Minibinder substitutions against a Mor transcription activator domain

The target was a bacterial protein containing a Mor transcription activator domain. The site lay in its C-terminal half and took in a loop and the helices around it.

Target sequence: MQEWLKDLAKEMTVDNLPESYQDIAQIIGIEATLQLSEYLGGSRFYFRKIDGLLMDKRDERIRAEFTGFNHIELARRYGLTETRIRDILQRKTRLTQCSLFRDGDED

Starting design, a helical minibinder of 91 residues: SEEERRRERLIEYMRQAIELLEEVLEEDDDEGLVYAAAFDIGVMSEEGNEEFKAELYRIYQKYKKAGSASERREAVEELKALAERTLKALQ

The predicted pose of the binder on its target:
């Protein structure tokens, strides 16, 4: 962000921001909020829920921790049902469908 | 009875595991199916048999550590054999 824009940002208060920006600025600060506006301005950006962003990492840990017989302990540890633990372990590869969609550019 | 219903549930899990493992042996080395079968066999561990748990763990680790398709198939056959023995004992 350019130096003169940083100087202007120092003069701003949260109340000077559009109402839609004010909660964001309270979390990350005014300068960071303005940087987001500079990068994303004129477009829409959807923040995924944090659970979805961390789901792959959680599932990886569950698969690594599974012993063949500790399903009840895993369900308790991760706050999941036993059925959900089984589903995570079974992870079906949707290569003909999901992998192609996720690669996006090539297939 | 409650014990009979629990035994029928365990029988169902063993049959399901065997079916999954037969599919793996005939068509596709899909590790997700192997893990699901191991889960289904592992439901028997709720009965508290430590010898069973140790056997299941040994075979499961053999599958996970297998370095070749031949070794993986061998572990899958052992899982199936465990489920078949357990099913027979429940009936």
């Amino acid at each position: 962000m350019q130096e003169w824009l940083k100087d202007l940002a120092k003069e701003m208060t949260v109340d000077n921001l559009p109402e839609s920006y004010q909660d964001i600025a309270q979390i990350i600060g005014i300068e960071a909020t303005l940087q987001l506006s500079e990068y994303l301005g004129g477009s829409r950006f959807y923040f995924r829920k944090i659970d979805g962003l961390l789901m792959d990492k959680r599932d990886e840990r569950i698969r690594a921790e599974f012993t063949g017989f500790n399903h009840i302990e895993l369900a308790r540890r991760y706050g999941l049902t036993e059925t959900r633990i089984r589903d995570i372990l079974q992870r079906k590869t949707r290569l003909t469908q999901c992998s192609l969609f996720r690669d996006g550019d090539e297939d | 009875s409650e014990e009979e219903r629990r035994r029928e549930r365990l029988i169902e899990y063993m049959r399901q595991a065997i079916e999954l493992l037969e599919e793996v042996l005939e068509e596709d080395d899909d590790e997700g199916l192997v893990y699901a079968a191991a889960f289904d066999i592992g439901v028997m561990s709720e009965e508290g048999n430590e010898e069973f748990k140790a056997e299941l763990y040994r075979i499961y680790q053999k599958y996970k550590k297998a370095g070749s398709a031949s070794e993986r198939r061998e572990a899958v056959e052992e899982l199936k054999a465990l489920a078949e023995r357990t099913l027979k004992a429940l009936q």

All structures and changes in binding described here were computed, and none was measured. In the starting model, the binder's second helix lay against target His71, Ile72 and the helical stretch from Glu82 to Gln90, and also reached target Phe69. Its third helix covered the target loop from Phe66 to Phe69. A script chose each substitution and applied it to the working design, meaning the best design up to that point, against which the variant was then judged.

1. Predicted binding with Glu77Lys held about level. Binder position 77 sat on the fourth helix, and neither the glutamate nor the lysine made any lasting contact with the target, which probably explains why reversing the charge mattered so little. Elsewhere in the model, binder Phe39 picked up a contact with target Phe66, with no evident benefit. The starting design remained the working design.

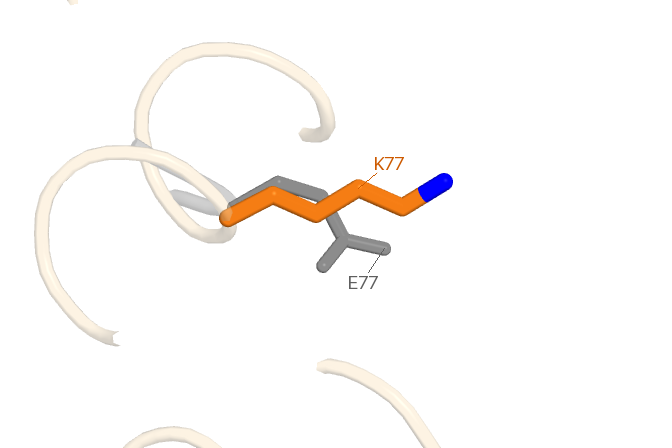
Glu77Lys, with no target residue near enough to draw; close-ups show the old side chain in gray, the new one in orange and any target residues in blue. Each close-up shows one of several predicted models, with close polar atoms joined by dashes; some don't hold up in repeat predictions, and the text doesn't count them.

2. Phe39Leu was flagged as a large drop in predicted affinity. Binder Phe39, on the second helix, had nestled among target His71, Glu82, Ile85, Arg86 and Leu89, and with leucine there the complex could no longer be modelled reliably. Leucine is also hydrophobic, but it is smaller and has no flat ring, so it probably could not fill the space between these side chains. The substitution was discarded.

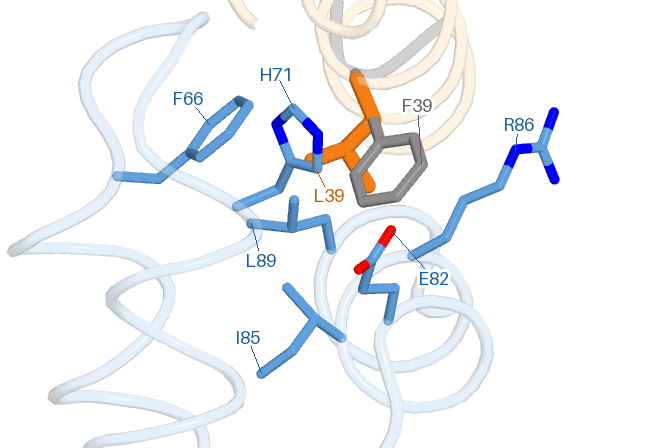
Phe39Leu, with the variant overlaid on the earlier design's pose, among target Phe66, His71, Glu82, Ile85, Arg86 and Leu89.

3. The predicted effect of Tyr57Arg on binding, judged against the working design, was a large reduction. The tyrosine, on the binder's third helix, had rested against Thr67 and Phe69 of the target loop. The arginine variant gave no dependable bound arrangement, so its contacts could not be read. A flexible, charged chain was plausibly a poor replacement for a ring beside target Phe69, and the tyrosine was kept.

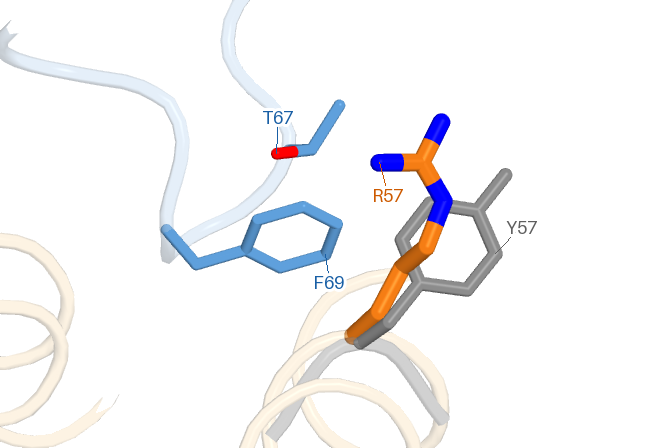
Tyr57Arg, with the variant overlaid on the earlier design's pose, beside target Thr67 and Phe69.

4. With Gly32Asn, binding to the target was predicted to get much worse. Binder Gly32, on the second helix, had only grazed target Leu89 and Gln90, and the asparagine variant could not be placed on the target with any certainty. Since glycine has no side chain, it may have allowed a close approach that asparagine obstructed. The working design was unchanged.

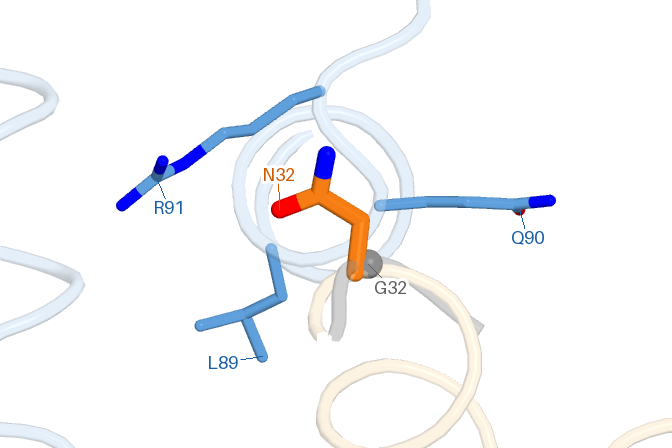
Gly32Asn near target Leu89, Gln90 and Arg91.

5. Modelled binding with Tyr35Ile worsened sharply. Binder Tyr35, roughly one helical turn from Gly32, had leaned on target Leu89, and no trustworthy complex emerged once it was replaced. Isoleucine is shorter and branches close to the backbone, so it may have lacked the reach and broad face of the ring. This variant was also dropped.

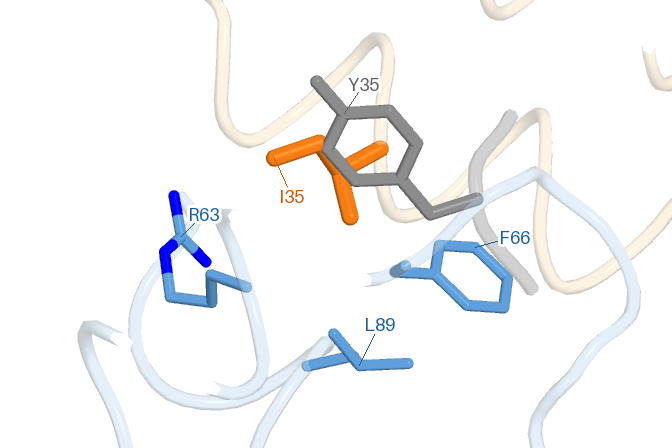
Tyr35Ile near target Arg63, Phe66 and Leu89.

6. Ala36Val registered as a steep fall in predicted affinity. The methyl group of binder Ala36, on the second helix, had sat against target Gln90, whereas the valine variant had no well-defined position on the target. Valine adds only two methyl groups, which suggested very little spare room here, although its weaker preference for helices could also have contributed. Alanine was retained.

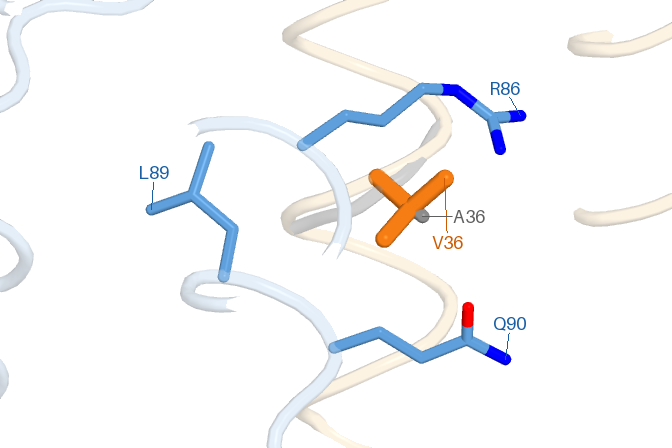
Ala36Val beside target Arg86, Leu89 and Gln90.

7. For Ala38Thr, the computed effect on binding was an improvement over the working design. Binder Ala38, also on the second helix, had made only glancing contact with target Phe66 and Gly68. The threonine settled against Phe66, and its slightly larger side chain probably filled a gap beside that ring. No new hydrogen bond to the target appeared, so closer packing was the likelier explanation. The Ala38Thr variant became the working design.

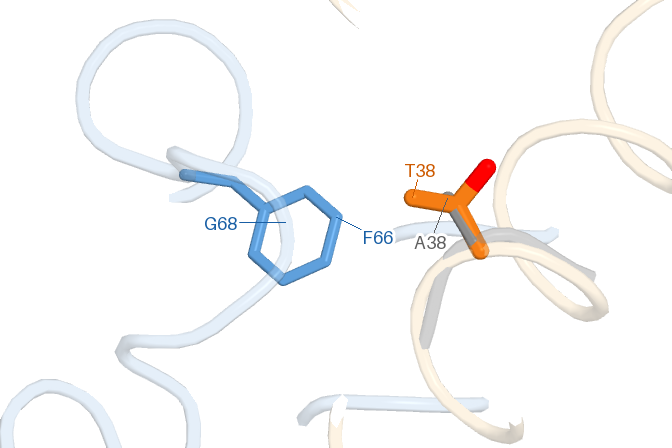
Ala38Thr beside target Phe66 and Gly68.

8. When Ala36Phe was introduced, predicted binding became far worse. The alanine's contact with target Gln90 gave way to a model in which the binder's placement was uncertain. As with valine, the simplest reading was crowding: where the helix lay this close to the target, a bulky ring probably had nowhere to go. The working design kept Ala36.

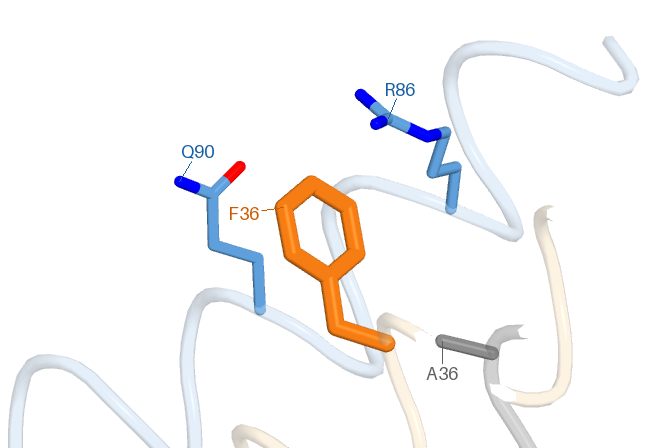
Ala36Phe beside target Arg86 and Gln90.

9. Binding with Tyr57Thr was predicted to worsen. The threonine formed a hydrogen bond to the backbone of target Thr67 but gave up the tyrosine's packing against Thr67 and Phe69. Binder Glu46 also lost its packing against target His71. The new bond apparently did not make up for the lost surface, and both this result and that for arginine were consistent with a preference for a ring at position 57. The substitution was not carried forward.

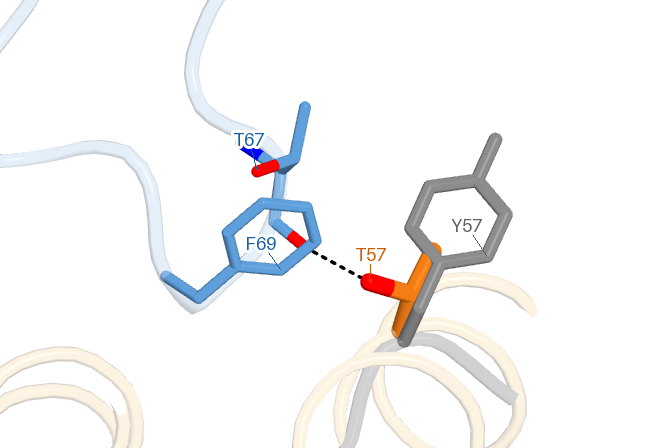
Tyr57Thr beside target Thr67 and Phe69.

10. Gly32His was marked down in predicted affinity. Where the glycine had merely brushed target Leu89 and Gln90, the histidine pressed against Gln90 and Arg91. The added contact brought no advantage, and the contacts alone did not explain the decline. Asparagine and histidine both fared worse than glycine, so a polar side chain may have been awkward to accommodate here, though size alone could not account for the milder loss with the larger histidine. Gly32 stayed.

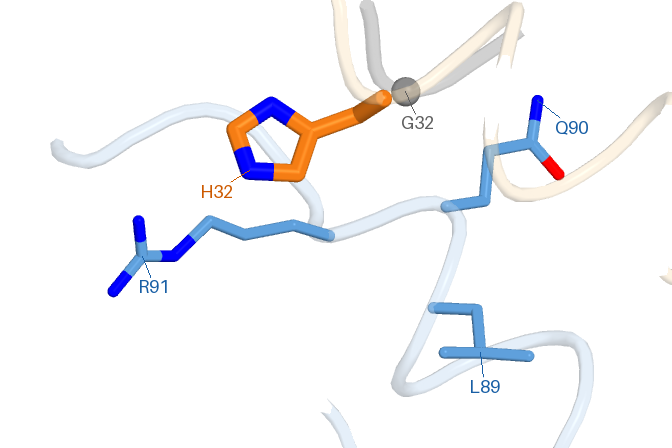
Gly32His beside target Leu89, Gln90 and Arg91.

11. Relative to the working design, Glu46Phe brought a large reduction in computed binding. Binder Glu46, on the second helix, had hydrogen-bonded to target His71 and lain against His71 and Ile72, while sitting close to the like charge of target Glu82. Phenylalanine kept the packing and removed that charge pairing, but lost the hydrogen bond. Binder Phe39 meanwhile gained a contact with target Phe66 and a hydrogen bond from its own backbone to His71. Since these gains did not rescue the variant, the glutamate's polar interaction was probably worth more than any repulsion cost, and Glu46 was kept.

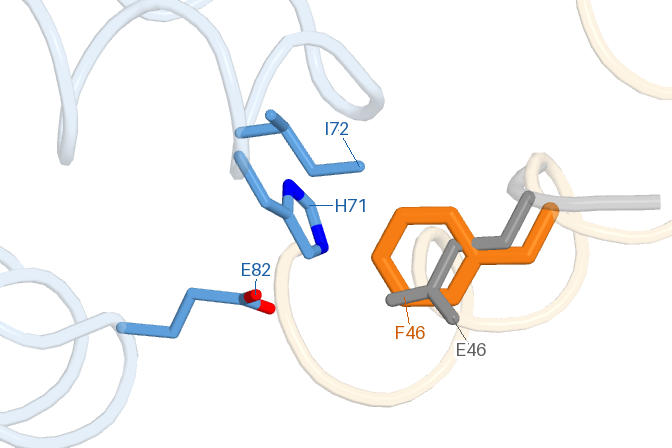
Glu46Phe beside target His71, Ile72 and Glu82.

12. In the case of Ala36Asn, binding was expected to get much worse. An amide could in principle have paired with target Gln90, which the alanine had touched, but no credible complex was obtained. Branched, aromatic and polar replacements had now all done badly at binder position 36. Their shared feature was being larger than alanine, which pointed to limited space. The variant was set aside.

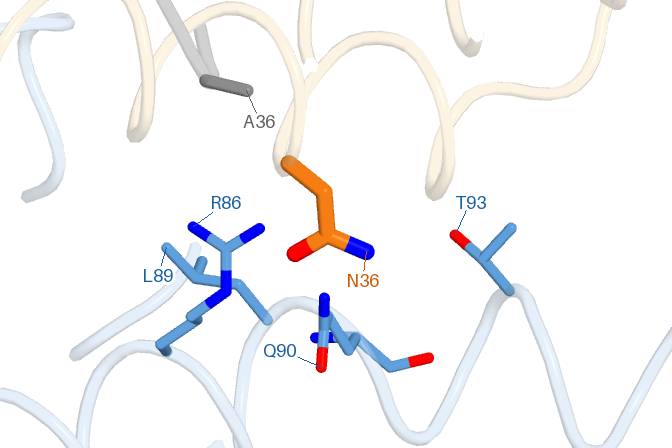
Ala36Asn near target Arg86, Leu89, Gln90 and Thr93.

13. Predicted binding with Leu56Asn weakened. Binder Leu56, on the third helix, had covered target Gly68, and the asparagine exchanged that packing for a hydrogen bond to the Gly68 backbone. A glycine leaves the main chain exposed to either kind of partner, but a polar group must shed water to form such a bond, which may have made nonpolar cover the better bargain. The working design retained the leucine.

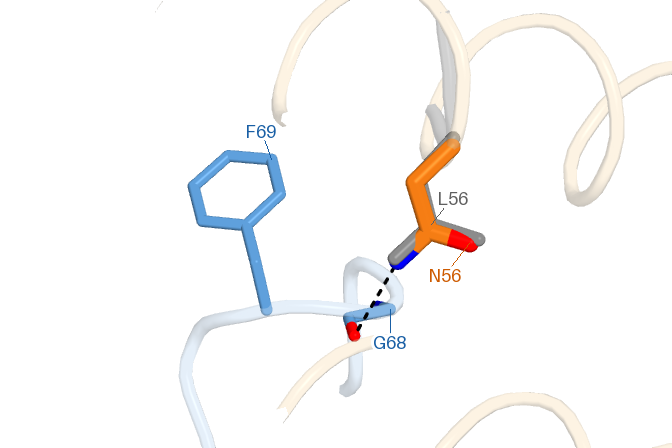
Leu56Asn, with the old binder overlaid on the new pose, beside target Gly68 and Phe69.

14. Tyr60Phe was flagged as a rise in predicted affinity. On the binder's third helix, the phenylalanine lay against target Phe66 and Thr67 just as the tyrosine had, and binder Tyr35 gained a contact with Phe66. The tyrosine's hydroxyl had made no hydrogen bond to the target, so removing it may have spared the cost of burying a polar group and let the rings gather more closely. The working design now carried Ala38Thr/Tyr60Phe.

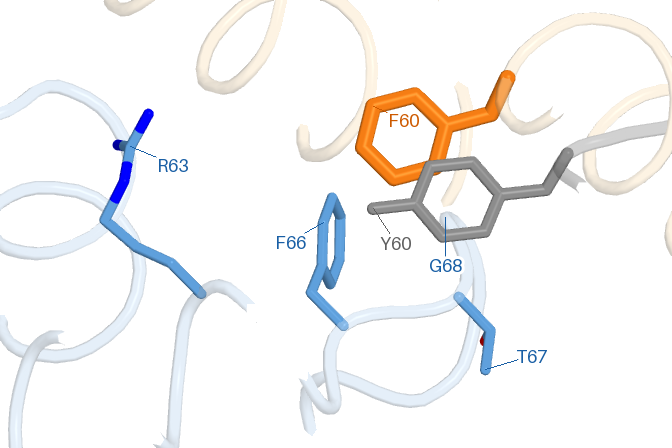
Tyr60Phe near target Arg63, Phe66, Thr67 and Gly68.

15. The modelled effect of Lys53Phe on binding was a reduction from the working design. Both the lysine and the phenylalanine, on the binder's third helix, lay against target Phe69. Binder Thr38 gained a contact with target Gly68, while binder Glu46 lost its packing against target His71. These shifts did not clearly explain the result, although the rigid ring may have disturbed a fit that the flexible lysine allowed. Lys53 was kept.

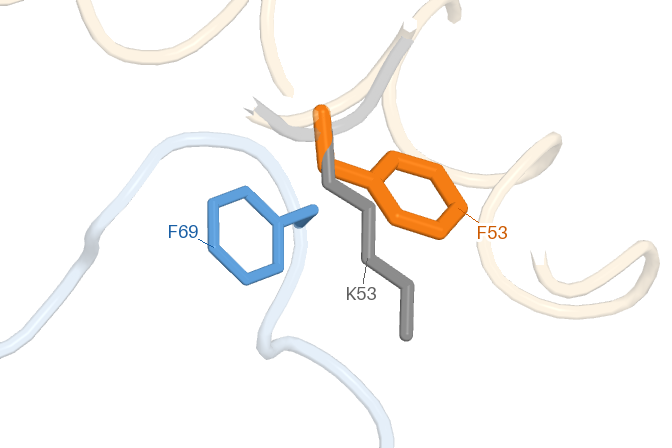
Lys53Phe beside target Phe69.

16. As for Tyr57His, predicted binding stayed about where it was. The histidine preserved the tyrosine's packing against target Thr67 and Phe69 and added a hydrogen bond to the Thr67 backbone. Threonine had made that bond without the packing and fared worse, so contact through a flat ring appeared to matter most at binder position 57. With no clear gain, the working design kept the tyrosine.

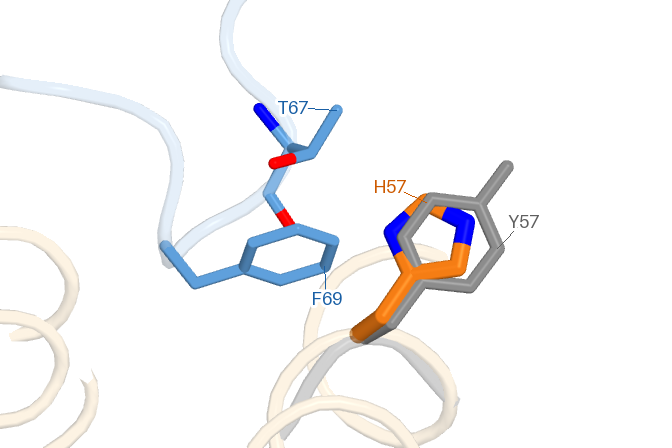
Tyr57His beside target Thr67 and Phe69.

17. Computed binding with Glu77Lys, this time added to the Ala38Thr/Tyr60Phe design, held roughly steady. Neither side chain on the binder's fourth helix engaged the target in a sustained way, so the charge at this position again seemed unimportant. The substitution was not adopted.

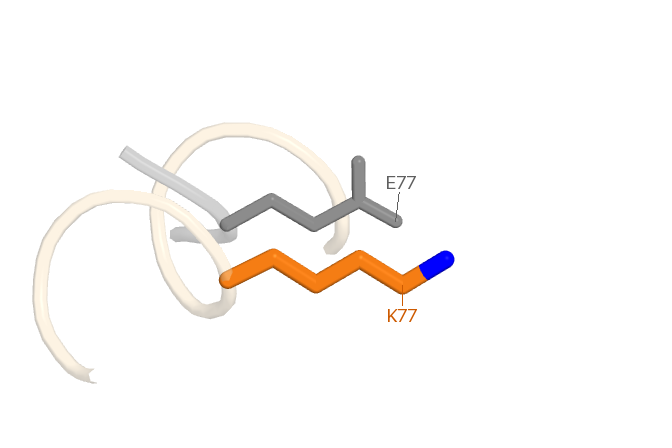
Glu77Lys, with no target residue close enough to be shown.

The best design overall carried Ala38Thr/Tyr60Phe. It was predicted to bind far better than the starting design, and its interface was modelled with confidence.

Final sequence: SEEERRRERLIEYMRQAIELLEEVLEEDDDEGLVYAATFDIGVMSEEGNEEFKAELYRIFQKYKKAGSASERREAVEELKALAERTLKALQ

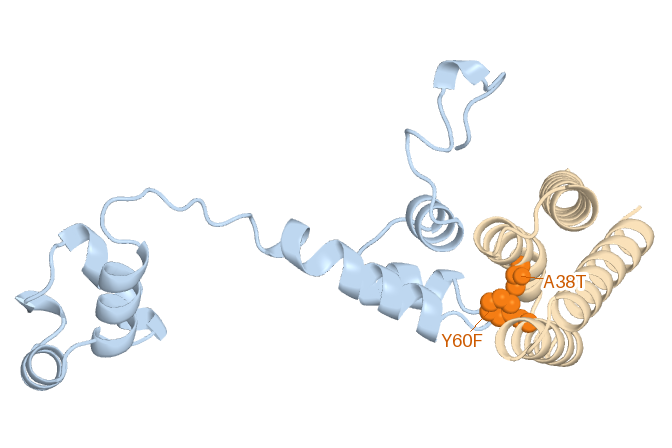
The whole final complex, with the target in pale blue, the binder in pale orange and the side chains that differ from the start as orange spheres.

For this target, the predictions favored close, largely aromatic packing. On the binder's second helix, they preferred phenylalanine at position 39, set among target His71, Glu82, Ile85, Arg86 and Leu89, and tyrosine at 35, which in the final model touched target Arg63, Phe66 and Leu89. Both gains in predicted binding came beside target Phe66, from a modestly larger threonine at binder position 38 and a ring without a hydroxyl at 60. Along the rest of the target loop, the models favored tyrosine or histidine at binder position 57, leucine at 56 over Gly68, and lysine rather than phenylalanine at 53 beside Phe69.

Among the polar contacts, the predictions supported keeping binder Glu46 with its hydrogen bond to target His71. The salt bridge from binder Asp40 to target Arg86 and the hydrogen bond from binder Ser45 to the backbone of target Phe69 were present in both the starting and final models, but neither binder residue was varied. The predictions argued against enlarging binder Gly32 or Ala36 where they faced target Gln90, against replacing the rings at 35, 39 or 57 with non-aromatic side chains, and against trading packing on the loop for a backbone hydrogen bond. Reversing the charge at binder position 77, away from the interface, made little predicted difference.